Engineer: The target is a RelE/ParE family toxin from a Lactobacillaceae type II toxin-antitoxin system: MIVQDIKKRRNAWRISKRAKNTELVSKLGLPQSEILKIVFDKLSWQDYSSGPEIDDHRPPRPGSIWKFGLIIGPYNCYLKFQDKPSGTVLWISIHPAERPMNLPYR

The starting binder is a nanobody: EVQLVESGGGLVQPGGSLTLSCAASGFTFSDYPMAWYRQAPGKKRELVAGIVLTIILDYMDSVKGRFTISRDNAKNSVYLQMNSLRAEDTAVYYCAARDNKNPDGNYWGQGTLVTVSS

This is the structural model for those sequences.
């Protein structure tokens, strides 16, 4: 139960320092820590879009890739994390979606 | 063409058990997120459980610990084991599949009725 499992590891959540991941900070006027709190509070397994998938890097980094779609404020957001073997949850993407997302459980 | 056929519904006493089955055809079964939904008369259809590959995503809160979703890719089938059944579990149960690459939405079976009554 992937969403429950990552929420139990909240202290292991890390976010990638990509420019895209600052977009919600600017648009909402909220610090990244508050955006992560919103994700923790609102993310549901029903927001699932795709995964588990192998990382597309070469060579692939360890850990399954999971993608979710979540409304944060007025924005339909693209959420992507890597569930690392170490127990780290690396949020690769938390930002407004550029394309519509398919949410099979919504 | 995608087909989903549910079976295993019936009348059962409270505290009883049933196993629902869903036979799938017309697609590469192992690639699809699968789910069970239910709809009681006069109520909205509700998501009961979801499974992707062999990984259980979750259950609705009222069925956790009583219901188990599983899939057998060799048989192109998904199952719902229902234990400790209650009157509020009475509903038509639907199997659903959706490819996240397909814009046409969920594929649905015709449903199987589960009645829990003393």
């Amino acid at each position: 139960m992937i969403v429950q499992d990552i929420k139990k590891r909240r202290n292991a959540w890390r976010i990638s320092k990509r420019a895209k991941n600052t977009e919600l900070v600017s648009k909402l006027g909220l610090p990244q820590s508050e955006i992560l709190k919103i994700v923790f509070d609102k993310l549901s397994w029903q927001d699932y879009s795709s995964g588990p998938e192998i990382d597309d890097h070469r060579p692939p980094r360890p850990g399954s890739i999971w993608k979710f779609g979540l409304i944060i404020g007025p924005y339909n957001c693209y959420l992507k994390f890597q569930d690392k073997p170490s127990g780290t949850v690396l949020w690769i993407s938390i930002h407004p979606a550029e394309r519509p997302m398919n949410l099979p459980y919504r | 063409e995608v087909q989903l056929v549910e079976s295993g519904g019936g009348l059962v006493q409270p505290g009883g058990s049933l196993t629902l089955s869903c036979a799938a055809s017309g697609f590469t079964f192992s690639d699809y997120p699968m789910a069970w939904y239910r709809q009681a008369p006069g109520k909205k259809r509700e998501l009961v459980a979801g499974i992707v590959l062999t990984i259980i995503l979750d259950y609705m809160d009222s069925v956790k610990g009583r219901f188990t979703i599983s899939r057998d890719n060799a048989k192109n089938s998904v199952y719902l084991q229902m234990n400790s059944l209650r009157a509020e579990d009475t509903a038509v149960y639907y199997c659903a599949a959706r490819d996240n690459k397909n814009p046409d939405g969920n594929y649905w079976g015709q449903g199987t009725l589960v009645t829990v009554s003393s």

How does it sit?

Analyst: The structures and binding effects are all predictions and may be mistaken. Numbering runs sequentially along each chain, not by an antibody scheme. The binder's CDR2 lies across target Trp45, Tyr48, Pro52 and Trp66 and reaches Met1. CDR1, CDR2 and framework Leu47 surround target Tyr105, while CDR3 meets target Asn102 and Pro104.

Engineer: The first round is I56V in CDR2, where Ile56 only grazes target Met1. Would the modelled grip be firmer?

Analyst: Yes, it is predicted to be much firmer, and this becomes the current lead. Val56 also just grazes Met1, and binder Ile55 loses contact with target Trp66, so the contacts don't explain the gain.

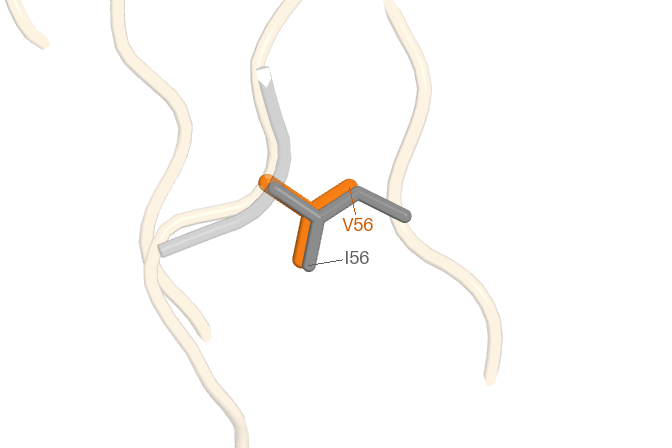
I56V, with no target residue near enough to draw; close-ups show old side chains in gray, new ones in orange and target residues in blue. These views use one predicted model apiece and draw its polar contacts as dashes; the discussion ignores those that don't recur across predictions.

Engineer: Binder Tyr59 rests against target Met1. How does Y59S stack up against the current lead?

Analyst: Far behind in predicted binding, with no reliable pose. Serine probably cannot replace the ring's broad packing surface.

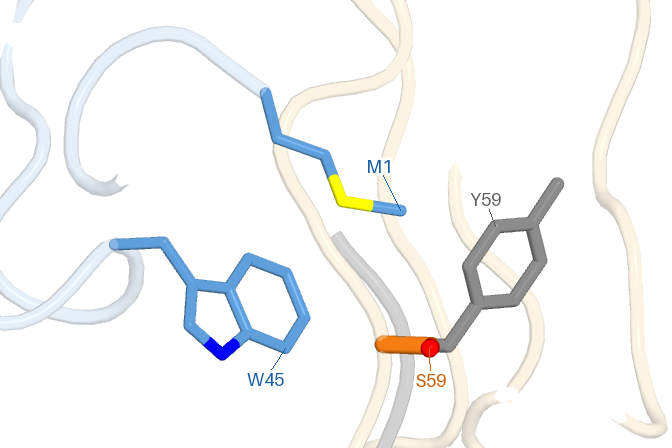
Y59S with target Met1 and Trp45.

Engineer: In the current lead, CDR2's Val52 touches target Tyr48 and Tyr105. Could V52S boost predicted binding?

Analyst: No, binding is expected to drop sharply. No dependable placement emerges. A small polar side chain likely suits these aromatic neighbours poorly.

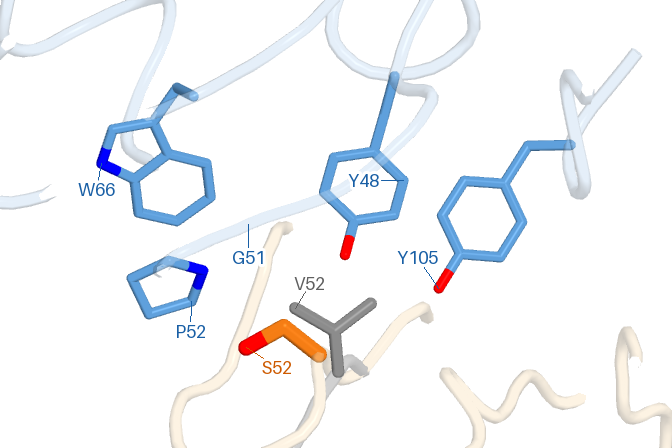
V52S with target Tyr48, Pro52, Trp66 and Tyr105.

Engineer: CDR1's Ala35 sits against target Tyr105. Is A35R bad news?

Analyst: Yes, predicted binding suffers badly, and the pose is uncertain. A space that fits a methyl group probably cannot take a long, charged arginine.

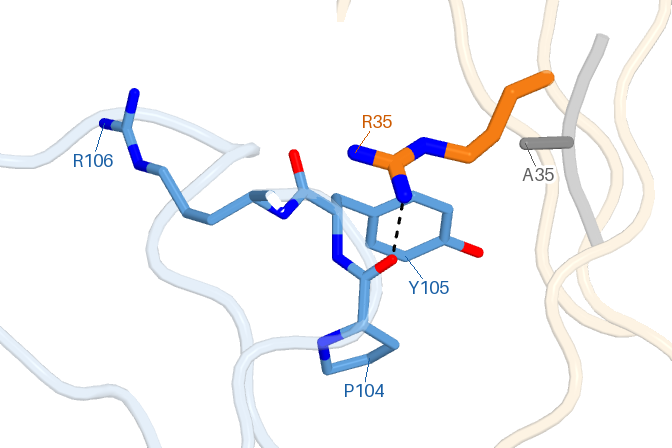
A35R with target Pro104, Tyr105 and Arg106.

Engineer: Nearby, binder Pro33 contacts target Pro104 and Tyr105. What happens with P33Y?

Analyst: Predicted affinity falls steeply. The tyrosine meets target Tyr48 and Pro104 and hydrogen-bonds to the Ser49 backbone, but no longer packs against Tyr105. The new contacts apparently cannot make up for proline's compact fit.

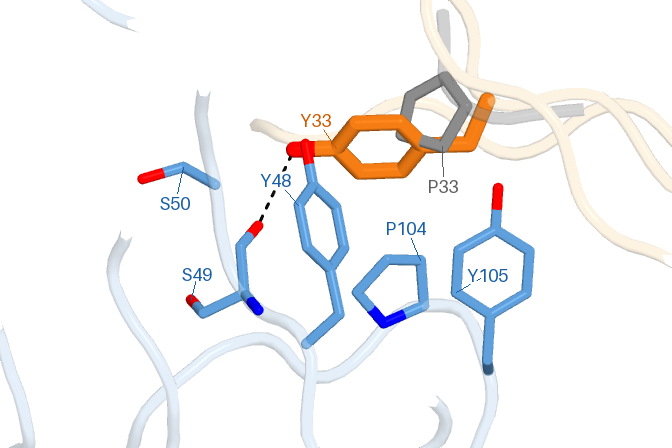
P33Y with target Tyr48, Ser49, Pro104 and Tyr105.

Engineer: CDR1's Asp31 has no consistent contact with the target. Would D31S tighten the modelled hold?

Analyst: No, it is predicted to hold about as before, so the current lead stays. Serine finds no steady partner either, which likely explains why losing the charge matters little.

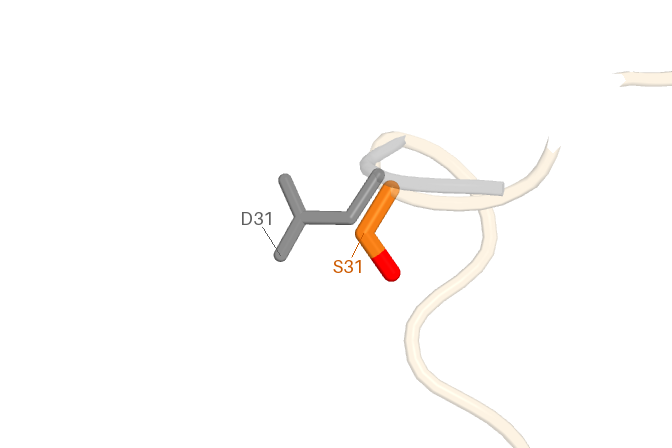
D31S, with no target residue near enough to draw.

Engineer: Back to binder Val52, against target Tyr48 and Tyr105. How does V52Y compare with the current lead?

Analyst: Its computed binding trails far behind, without a trustworthy pose. Tyrosine may crowd the site. Taken with serine, this suggests a need for a side chain both compact and nonpolar.

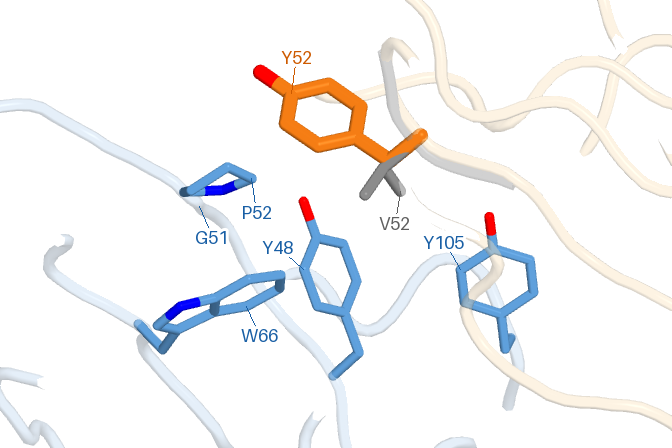
V52Y laid onto the earlier design's pose, with target Tyr48, Pro52, Trp66 and Tyr105.

Engineer: CDR2's Asp58 packs against target Met1 and Trp45 and hydrogen-bonds to Gln4. Could D58G boost predicted binding?

Analyst: Yes, binding is expected to improve, and D58G joins I56V in the current lead. Glycine gives up that hydrogen bond and only brushes Met1 and Trp45, while binder Asp99 gains a backbone hydrogen bond to target Asn102. Removing a charge beside nonpolar residues, or freeing the backbone, may let the binder settle better.

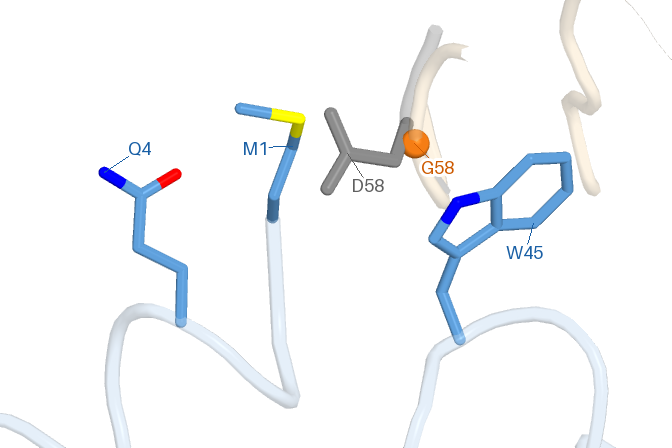
D58G with target Met1, Gln4 and Trp45.

Engineer: CDR3's Arg98 lies against target Pro104 and hydrogen-bonds to its backbone. Is R98I bad news?

Analyst: Yes, predicted binding suffers. Isoleucine contacts target Pro104 and Tyr105, but binder Pro33 and Ile51 lose their contacts with Tyr105, and binder Asn100 loses its hydrogen bond to target Ser49. Branching so near the backbone may disturb the surrounding fit.

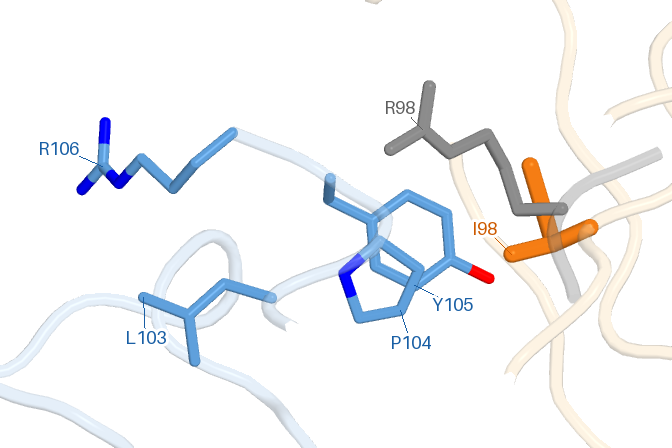
R98I with target Leu103, Pro104, Tyr105 and Arg106.

Engineer: Binder Asn100 bonds to the target's Ser49 backbone, touches Pro104, and bonds through its own backbone to Asn102. What does N100S do?

Analyst: Predicted affinity holds steady, and the current lead stays. Serine keeps only the backbone hydrogen bond, suggesting that asparagine's other contacts add little.

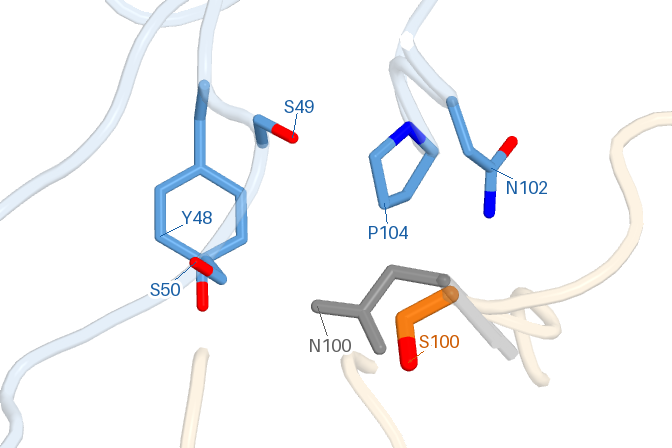
N100S with target Ser49, Asn102 and Pro104.

Engineer: Binder Gly58 lightly touches target Met1 and Trp45. Would G58V give a firmer modelled grip?

Analyst: No, a far weaker one is predicted, with no convincing pose. Branched valine may demand room or a backbone shape that this spot cannot offer.

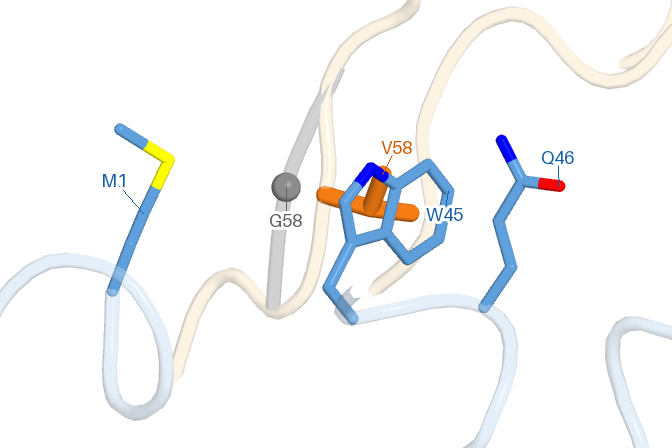
G58V laid onto the earlier design's pose, with target Met1, Trp45 and Gln46.

Engineer: Returning to binder Asn100, which contacts target Ser49, Asn102 and Pro104, how does N100T stack up?

Analyst: Roughly level in predicted binding, so asparagine stays. Threonine merely skims target Asn102, so even the backbone hydrogen bond seems dispensable.

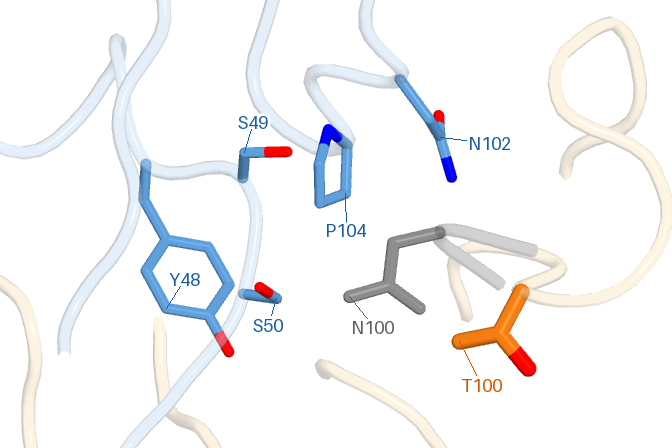
N100T with target Ser49, Asn102 and Pro104.

Engineer: Binder Arg98 still packs against target Pro104 and bonds to its backbone. Could R98L boost predicted binding?

Analyst: Yes, stronger binding is expected, and R98L enters the current lead. Leucine contacts target Pro104 and Tyr105, as isoleucine does, but without the losses elsewhere. Both are hydrophobic, so shape probably decides it: leucine branches one carbon farther from the backbone.

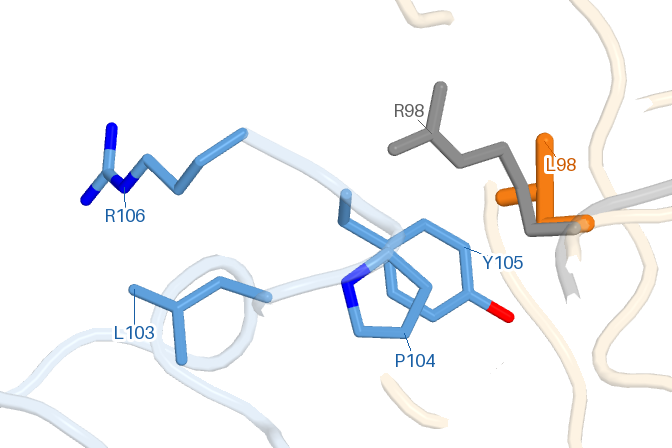
R98L with target Leu103, Pro104, Tyr105 and Arg106.

Engineer: CDR3's Lys101 just reaches target Asn102. Is K101R bad news?

Analyst: No, it is neutral for predicted binding, and lysine stays. Arginine keeps the charge and the same glancing contact, so probably little changes for the target.

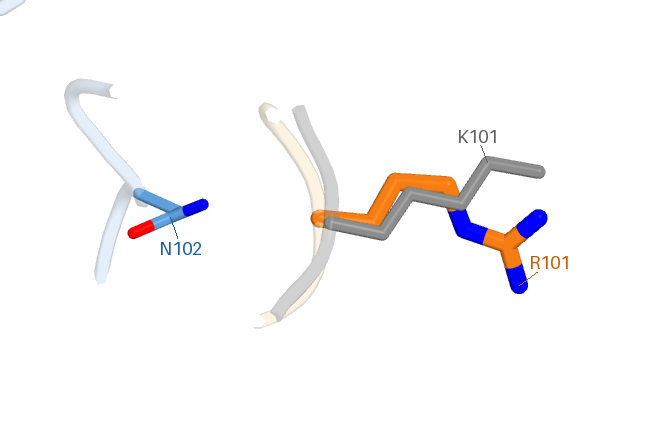
K101R with target Asn102.

Engineer: Binder Pro103 also grazes target Asn102. What happens with P103A?

Analyst: Computed affinity is about the same, and the mutation is not carried forward. Alanine makes no lasting target contact, though binder Pro33 picks up target Pro104. This part of CDR3 seems peripheral.

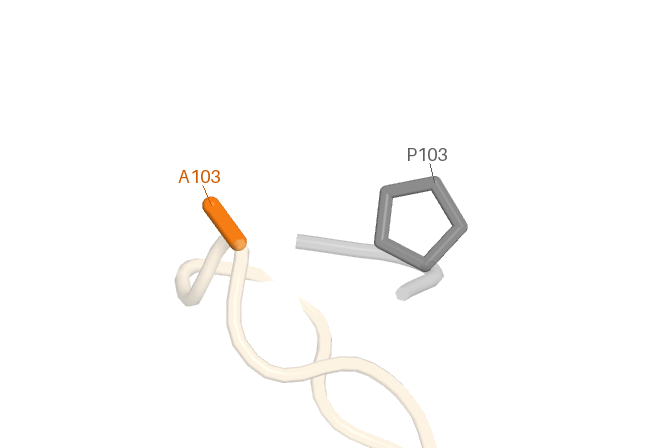
P103A with the old binder laid onto the new pose and no target residue near enough to draw.

Engineer: CDR2's Leu57 nestles among target Trp45, Tyr48, Trp66 and Tyr105. Would L57T strengthen the modelled hold?

Analyst: No, it is predicted to hold far less firmly. Threonine touches and hydrogen-bonds to Tyr105 but loses the other three rings. Binder Val56 gains a backbone hydrogen bond with target Met1, while binder Pro33, Met34 and Ile51 lose their contacts with Tyr105. The new bonds likely cannot replace leucine's filling of this aromatic pocket.

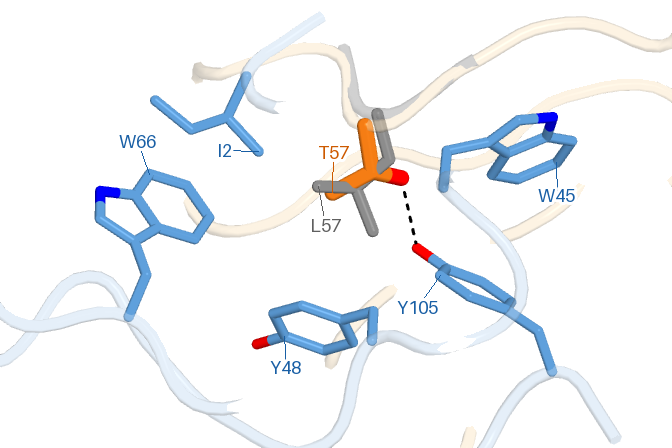
L57T with target Trp45, Tyr48, Trp66 and Tyr105.

Engineer: Which design ranks highest overall?

Analyst: The one carrying I56V, D58G and R98L, which has a confidently modelled interface and is predicted to bind far better than the start: EVQLVESGGGLVQPGGSLTLSCAASGFTFSDYPMAWYRQAPGKKRELVAGIVLTIVLGYMDSVKGRFTISRDNAKNSVYLQMNSLRAEDTAVYYCAALDNKNPDGNYWGQGTLVTVSS

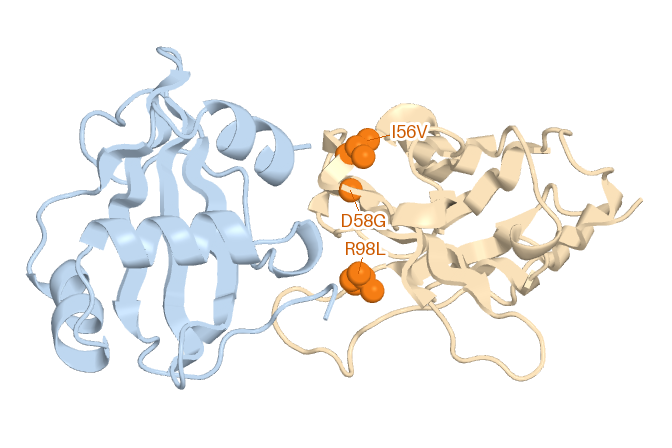
The final complex, with the target pale blue, the binder pale orange and the side chains that differ from the start as orange spheres.

Engineer: What does this target want from a binder?

Analyst: The predictions favor closely fitted nonpolar side chains against its aromatic patch. On the binder, that means leucine at 57, valine at 52, tyrosine at 59 against target Met1, and leucine at 98 against target Pro104 and Tyr105. Compact binder Pro33 and Ala35 help enclose Tyr105, alongside Leu47 and backbone hydrogen bonds from Met34 and Ile51, though those three residues are not varied here. Glycine is favored at binder position 58, and valine at 56 for unclear reasons. Binder positions 31, 100, 101 and 103 tolerate the substitutions tried.

The predictions argue against bulky replacements at binder positions 33, 35 and 52, small polar ones at 52, 57 and 59, valine at 58 and isoleucine at 98. They also disfavor trading snug packing around target Tyr105 for new hydrogen bonds.